Substitutions in a nanobody against a GspE N-terminal domain

The target was a type II secretion system protein GspE N-terminal domain-containing protein from Phycisphaerae, possibly just one domain of it.

Target sequence: MARQLTESDARIALKDHLGEKAMTARLAHGLLIDAETIIQMLDDPSVVRYPVQIRFDSEPLEPGEFAAPLPLGEHPSAGFCLCIHPFFEQQPEAWPLLIAYHIPSINYGEIVSHEDAEHFGSVLLGLDTETYYQALCELADSIPGSAGCG

Starting nanobody, numbered sequentially like the target: QVQLQESGGGLVQAGGSLTLSCAVSGLDFSLSSMGWFRQAPGKEREFVAAISYRNGSTYYTDSVKGRFTISRDNAKNTVFLQMNSLKPEDTAVYYCAAIISSNVRYLLSERWYAYWGQGTQVTVSS

Co-folded model of the target and the binder:
Amino acid sequence: MARQLTESDARIALKDHLGEKAMTARLAHGLLIDAETIIQMLDDPSVVRYPVQIRFDSEPLEPGEFAAPLPLGEHPSAGFCLCIHPFFEQQPEAWPLLIAYHIPSINYGEIVSHEDAEHFGSVLLGLDTETYYQALCELADSIPGSAGCG
Amino acid sequence: QVQLQESGGGLVQAGGSLTLSCAVSGLDFSLSSMGWFRQAPGKEREFVAAISYRNGSTYYTDSVKGRFTISRDNAKNTVFLQMNSLKPEDTAVYYCAAIISSNVRYLLSERWYAYWGQGTQVTVSS
Repeated sequence: MARQLTESDARIALKDHLGEKAMTARLAHGLLIDAETIIQMLDDPSVVRYPVQIRFDSEPLEPGEFAAPLPLGEHPSAGFCLCIHPFFEQQPEAWPLLIAYHIPSINYGEIVSHEDAEHFGSVLLGLDTETYYQALCELADSIPGSAGCG
Repeated sequence: QVQLQESGGGLVQAGGSLTLSCAVSGLDFSLSSMGWFRQAPGKEREFVAAISYRNGSTYYTDSVKGRFTISRDNAKNTVFLQMNSLKPEDTAVYYCAAIISSNVRYLLSERWYAYWGQGTQVTVSS
């Protein structure tokens, strides 16, 4: 009997793929991922497919957003600005959490859900997913004037 | 707020020496690679030198190799460009710039540097 492919099957396959990519990156760069390591991962084409510039700038961010990737051109090969809220400029210990979350959308675009991003980041950083989600929420809540984690 | 402040520019005779400094504030200097670029009148800005935050590796454009030395002092959050054997062709506005990356391909291209100083004039008279 031919198995019918569903949207749920496609979501599981993407999530599994991202988990495998995260584990490969983690093993290649070391098991403890600090600020220096996450920057090296951004510089590694096997982990992040396109060039990424880090800027600390809140103007492009929605209220409560800790970071967002912005395309620098029509084609992804033009690169991205990963714009991080300036509150985190002097908190490099937060950078692995914030940056890991956005790697999947830089590599794969709009098809990446927030659950996919959380799965990738948790595997990359060696955290269970709920712990990673709570850490991200705490960081978002820490931004002065934020409405909290969405 | 990130600020890069160059100093040390001025007028110098050909064959002379000059040291440029760039003080960095508002950025984690220990995770920032630094570059020097220059722009002569009527020309596009060009890469001069860079120093990686990760391993201290240095890179130079061919026309300054052996004459210029980039260095950094992480305790003072300062990058330096020691310029020896200056030539009139070295006359330009010199800019320091900062990037959060250690990839040499990005360090050599002004496109990827996110933070820039205002520039300091170096004039080499014959």

All structures and binding effects described here were computed rather than measured.

1. The first trial made Y106H/Y113N in CDR3 of the starting design, the initial template. Y106 lay against target P51, and Y113 grazed target Q53. The variant came out far behind in the prediction, with no reliable binding pose. Shrinking two aromatic side chains may have removed support for the loop or its contacts.

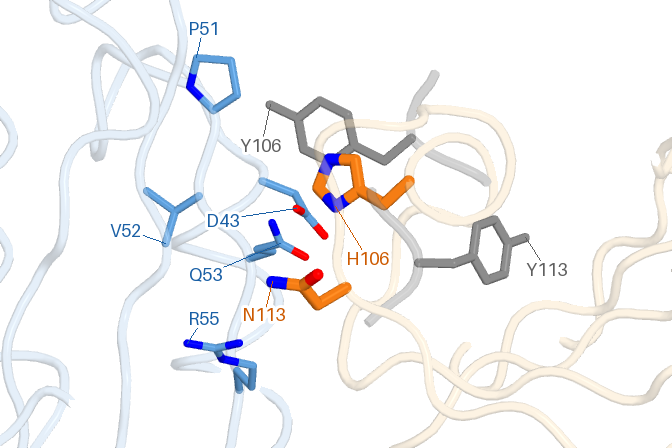
Y106H/Y113N near target P51 and Q53, with old side chains gray, new ones orange and target residues blue. Throughout, dashed lines are the polar contacts of just the one model drawn; the description keeps to bonds found in a majority of the models.

2. S101V/R111V/Y115Q altered three hydrogen-bonding CDR3 residues: S101 bonded to target D43, R111 to the backbone of target A78, and Y115 to that of target F56. Predicted binding was greatly reduced, and no pose was credible. Valine side chains cannot form hydrogen bonds, which may have contributed.

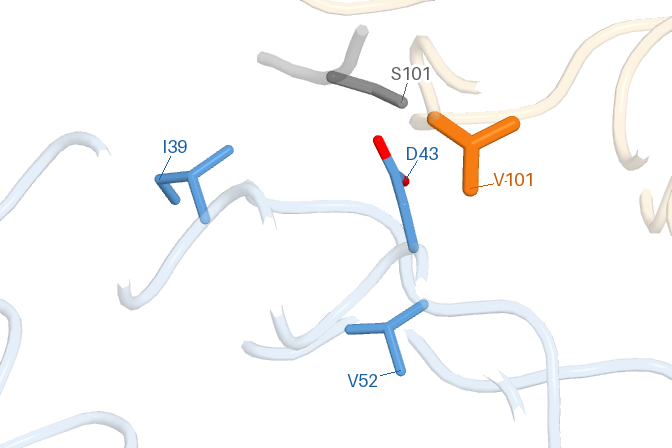
S101V near target I39, D43 and V52.

3. In L31R/R111M/A114G, the original CDR1 leucine rested on target E36, I39 and W95. R111 bonded to target A78, while A114 touched target Q53 and made a backbone hydrogen bond to target R55. The variant fell far behind in the prediction and could not be placed reliably. Arginine plausibly suited the largely nonpolar patch poorly, and glycine may have loosened CDR3.

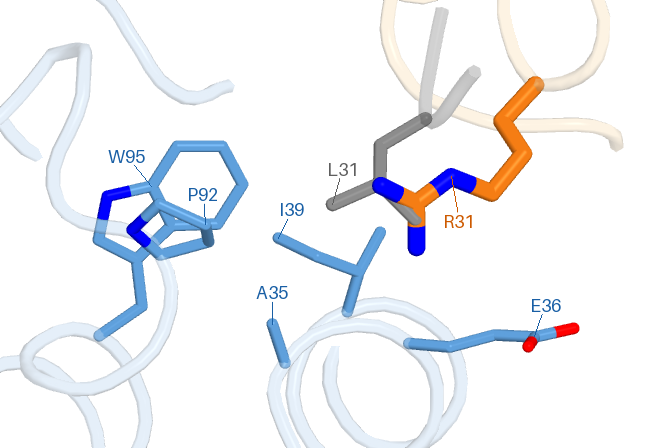
L31R near target E36, I39 and W95.

4. Y53D/N103D replaced a CDR2 tyrosine lying on target E36 and I39 and a CDR3 asparagine hydrogen-bonded to the backbone of target D43. Predicted binding dropped sharply, leaving the pose uncertain. Both aspartates would have faced an acidic helix, making repulsion a likely cause.

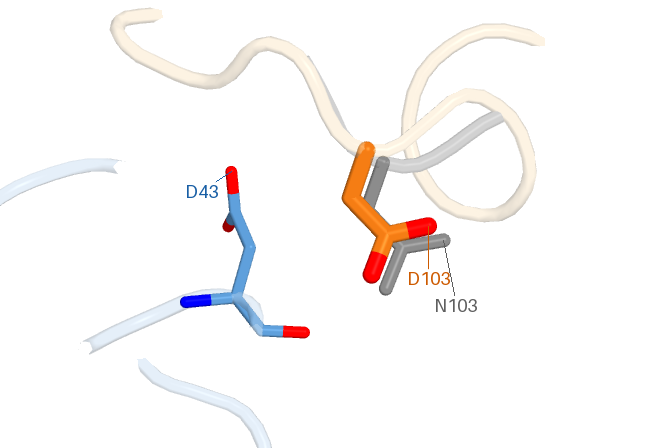
N103D beside target D43.

5. D28E/Y53I/R54T changed CDR1 and CDR2 together. D28 brushed target Q90, P92 and W95, Y53 contacted target E36 and I39, and R54 hydrogen-bonded to target Q40. Predicted binding was reduced. Without a dependable pose, the loss could not be traced to one substitution.

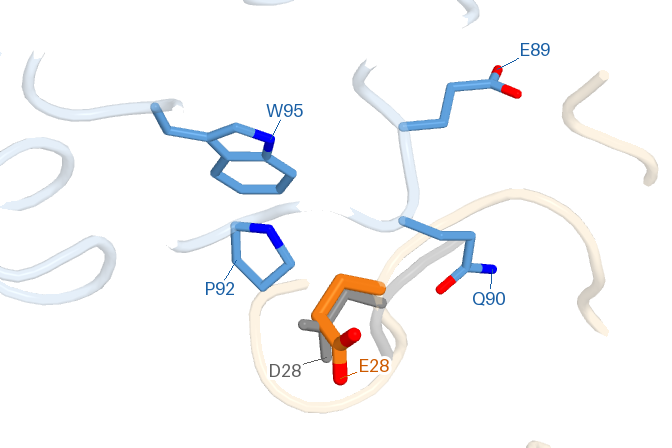
D28E near target Q90, P92 and W95.

6. G26A/Y113F involved two peripheral residues, G26 skimming target E89 and Q90, and Y113 skimming target Q53. Predicted binding was essentially unchanged, and the template was retained. The A26 backbone gained a hydrogen bond to target Q90, binder R54 lost its bond to target Q40, and F113 kept its light contact. The tyrosine hydroxyl appeared dispensable.

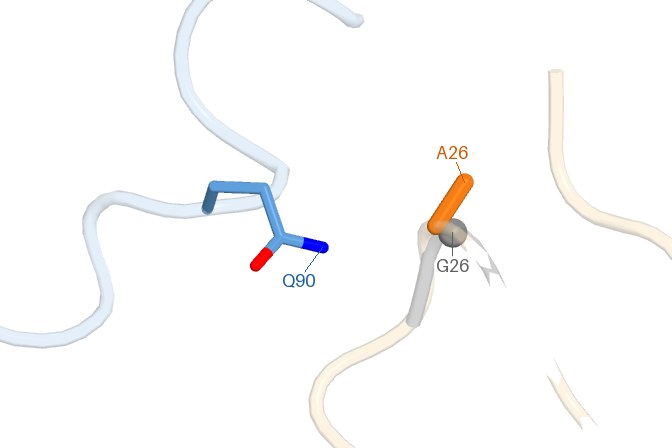
G26A beside target Q90.

7. R54F/R111N/A114L removed the arginines bonded to target Q40 and A78 and enlarged the alanine beside target Q53 and R55. The variant came out far behind in the prediction, with no settled pose. Leucine may have crowded the target strand, although the lost arginine contacts could also have mattered.

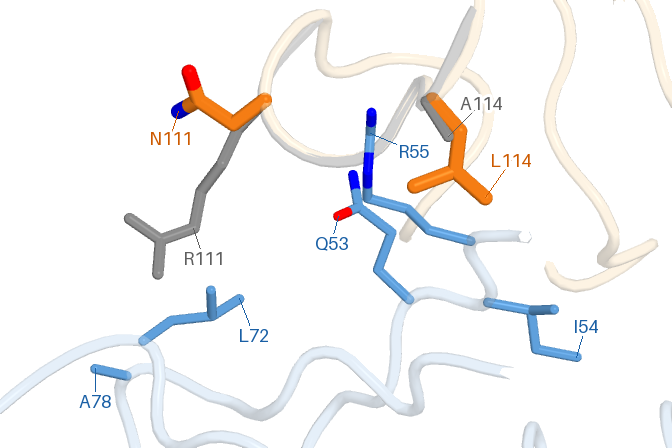
A114L/R111N near target Q53, R55 and A78.

8. D28P/L31V/I99V put nonpolar residues at three sites. D28 only grazed target Q90, P92 and W95, L31 contacted target E36, I39 and W95, and I99 in CDR3 had no consistent partner. Predicted binding was improved, and the variant became the template. In a shifted pose, P28 lay on target W95, V31 on target E36, I39 and Q40, and V99 on target Q53. Binder S30 gained a hydrogen bond to target E36, Y53 moved to target D43, and L27 left target F56. Proline probably suited the tryptophan ring better than aspartate, but the credit belonged to the set.

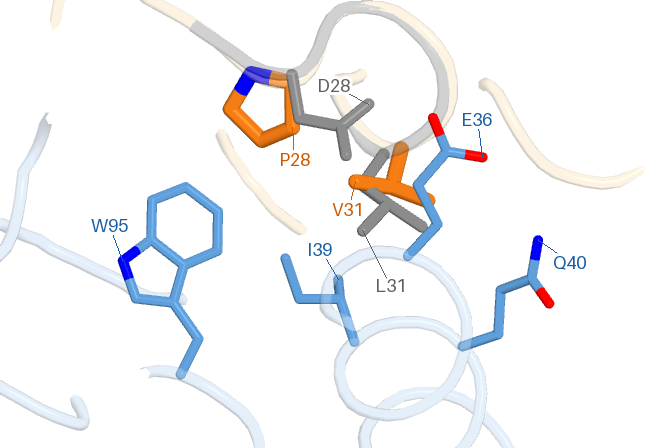
L31V/D28P with target E36, I39, Q40 and W95.

9. I100T/W112L reduced two hydrophobic CDR3 side chains. I100 nestled against target I39 and I54 and paired backbone to backbone with the latter; W112 touched target L72 and bonded through its backbone to target R55. The variant came out behind in the prediction. T100 hydrogen-bonded to the backbone of target I54, and the L112 backbone to target Q53, but neither kept the earlier packing. New hydrogen bonds elsewhere apparently did not repay these and other lost contacts.

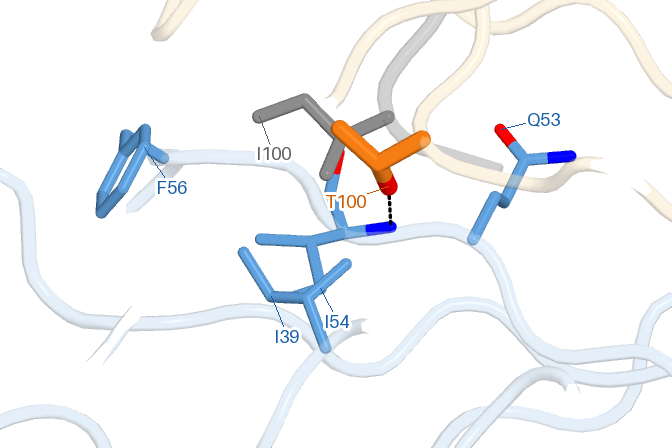
I100T near target I39, I54 and F56.

10. Next came R54S/Y106R/R111D. R54 bonded to the backbone of target D43, and R111 only brushed target R55. Y106 lay among target P51, V52, Q53 and L72, with hydrogen bonds to the backbones of target P51 and F80. Predicted binding was much reduced, and no trustworthy pose emerged. Giving up contacts to both the helix and the P51 region may have been too much in this setting.

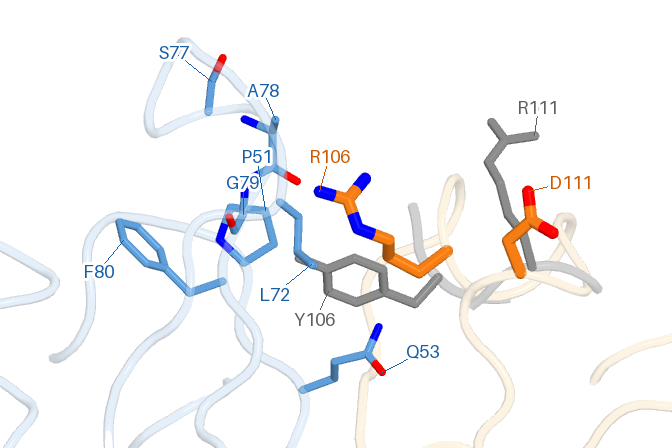
Y106R/R111D near target P51, L72 and F80.

11. I100Q/Y106N/Y113R placed polar side chains where I100 met target I39 and I54, Y106 covered the target's P51 region, and Y113 grazed target R55. The prediction put the variant far behind, without a reliable pose. Glutamine was probably a poor match for the two target isoleucines.

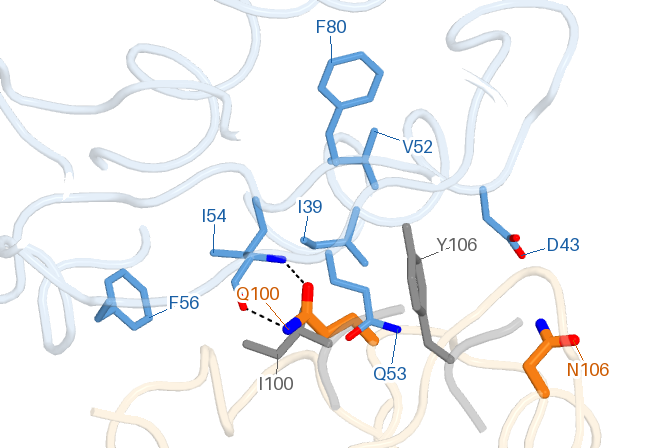
I100Q/Y106N near target I39, Q53, I54 and F80.

12. G26P/Y53D/Y106W changed all three CDRs. G26 lightly touched target Q90, Y53 hydrogen-bonded to target D43, and Y106 held target P51 and F80 by their backbones. Predicted binding fell steeply, and the pose was unresolved. Aspartate at 53 again risked repulsion, while proline and tryptophan may have added strain.

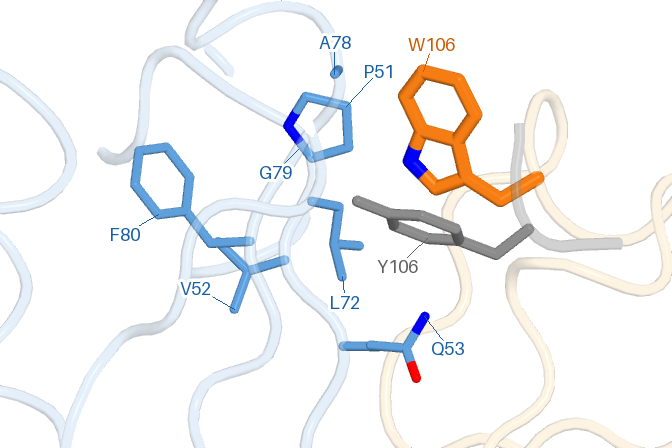
Y106W near target P51, L72 and F80.

13. Y53I/Y106R/R111D replaced the tyrosines bonded to target D43 and the P51 region, along with the arginine grazing target R55. The variant came out ahead in the prediction and became the template. The pose shifted again: I53 rested on target Q40, R106 lay along target P51 and bonded to the backbone of target S77, and D111 had no steady partner. Binder P28 gained target F56, V31 gained target W95, and R54 met target E36, while S30 lost its bond to E36 and I100 left target I39. Trial 10 shared both CDR3 substitutions, so their value seemed to depend on having isoleucine at 53, arginine at 54, or both.

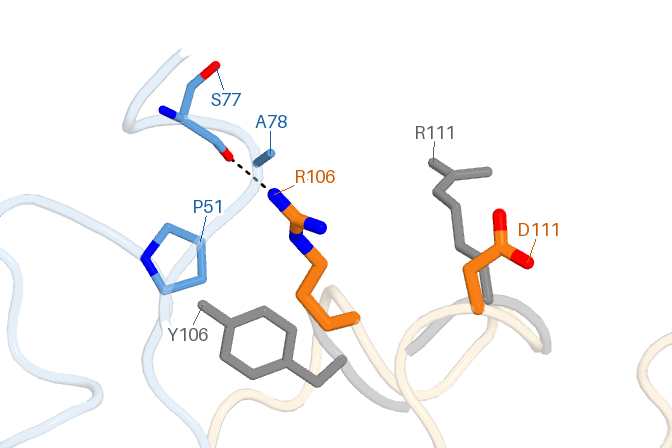
Y106R/R111D with target P51, S77 and A78.

14. L27Y/P28M/S30H remodelled CDR1, where P28 sat against target F56 and W95, and L27 and S30 skimmed target E89 and E36, respectively. Predicted binding was greatly reduced, with no convincing pose. Three larger side chains, and the loss of proline's rigidity, may have spoiled the fit against the aromatic pair.

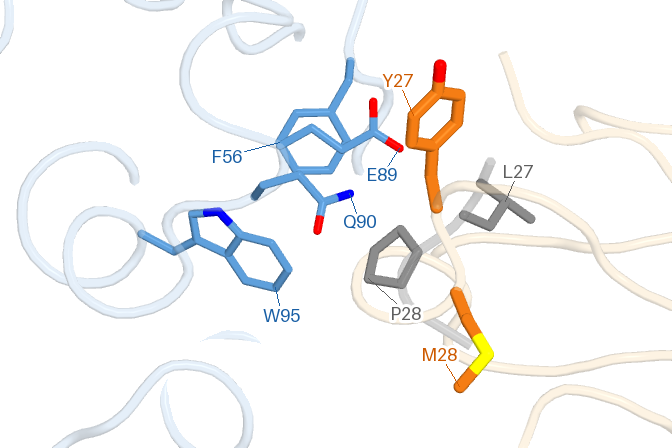
L27Y/P28M near target F56, E89 and W95.

15. R54S/N55G altered CDR2, where R54 formed a salt bridge with target E36 and N55 had no regular contact. The variant finished behind in the prediction. Neither new residue engaged the target steadily. The salt bridge went unreplaced, and glycine may have made the loop too flexible.

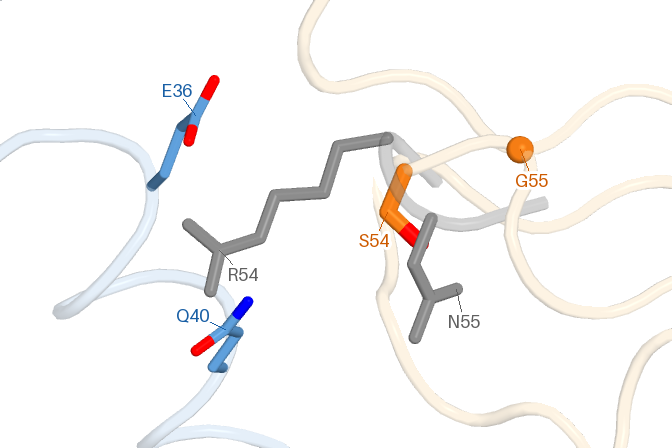
R54S/N55G near target E36 and Q40.

16. P28H/I100L/S101D changed the proline on target F56 and W95, the isoleucine on target I54 and F56, and the serine against target Q53. The variant came out far behind in the prediction and lacked a reliable pose. Disturbing both partners of target F56 was a plausible cause, as was adding negative charge near the acidic helix.

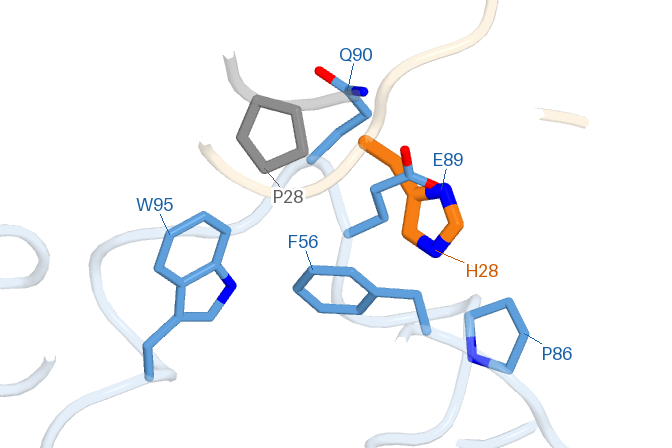
P28H near target F56 and W95.

17. R54S/L108S exchanged the arginine paired with target E36 and a CDR3 leucine with no steady target contact. Predicted binding was improved, and the variant became the template. S54 hydrogen-bonded to target E36, while S108 remained unengaged. Since R54S had lost ground alongside N55G, retaining N55 or introducing S108 presumably made the difference; the contacts did not show which.

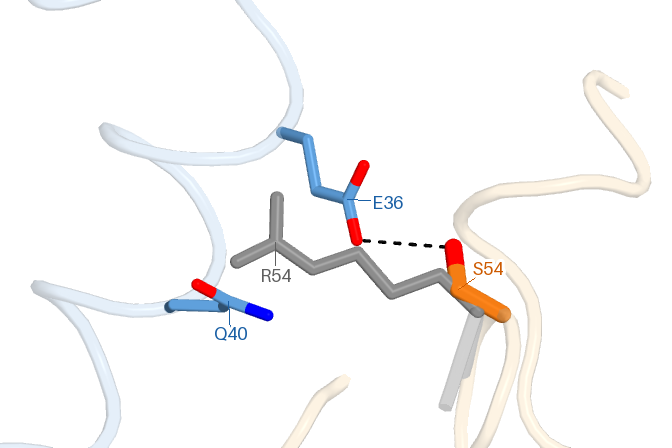
R54S near target E36 and Q40.

18. I100L/R106I/Y115R replaced the isoleucine on target I54 and F56, the arginine contacting target P51 and S77, and a tyrosine brushing target R55 and F56. Predicted binding was sharply reduced, with no dependable pose. The I106 side chain could not reproduce arginine's hydrogen bond, and leucine's different branching may have fitted the target strand poorly.

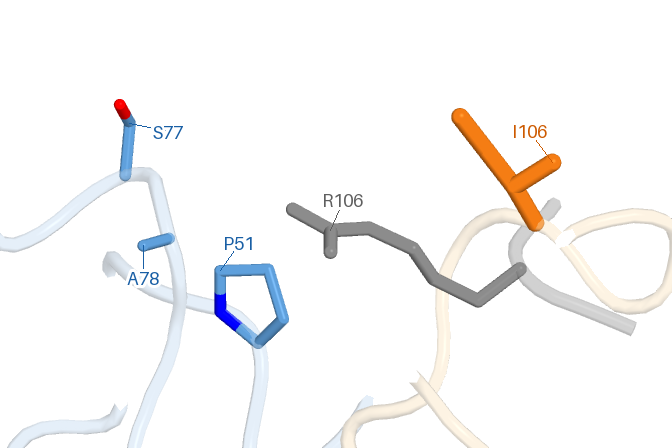
R106I near target P51, S77 and A78.

The best design was that of trial 17, carrying D28P/L31V/Y53I/R54S/I99V/Y106R/L108S/R111D. It came out far ahead of the starting nanobody in the prediction, with a confidently modelled interface.

Final sequence: QVQLQESGGGLVQAGGSLTLSCAVSGLPFSVSSMGWFRQAPGKEREFVAAISISNGSTYYTDSVKGRFTISRDNAKNTVFLQMNSLKPEDTAVYYCAAVISSNVRRLSSEDWYAYWGQGTQVTVSS

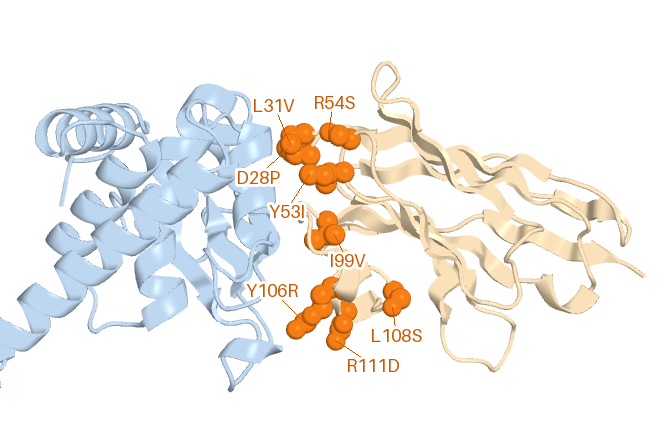
The final complex, with the target pale blue, the binder pale orange and side chains that differ from the start as orange spheres.

The predictions favored compact nonpolar residues against the target's I39, I54, F56 and W95, supplied by binder P28, V31 and I100. Along the target strand, I100 paired with the I54 backbone, V99 and S101 contacted Q53, W112 covered P51 through Q53, and A114 lay against R55. Every variant that replaced I100, W112 or A114 fell behind, although always with other substitutions present.

On the target's acidic helix, the models favored hydrogen-bond donors and positive charge, with some packing: binder S54 bonded to E36, S102 bonded to the I39 backbone, I53 rested on Q40, and N103 and R105 met D43, the latter through a salt bridge. Position 106 accommodated tyrosine or, in the right setting, arginine, each able to lie on target P51 and donate a hydrogen bond to nearby backbone.

The predictions argued against aspartate at binder positions 53, 101 and 103, polar replacements for I100, and bulkier residues in CDR1 at 27, 28, 30 and 31. These preferences came from combined substitutions, and Y53I, R54S, Y106R and R111D each appeared in both gains and losses, so a side chain's predicted value depended on its companions.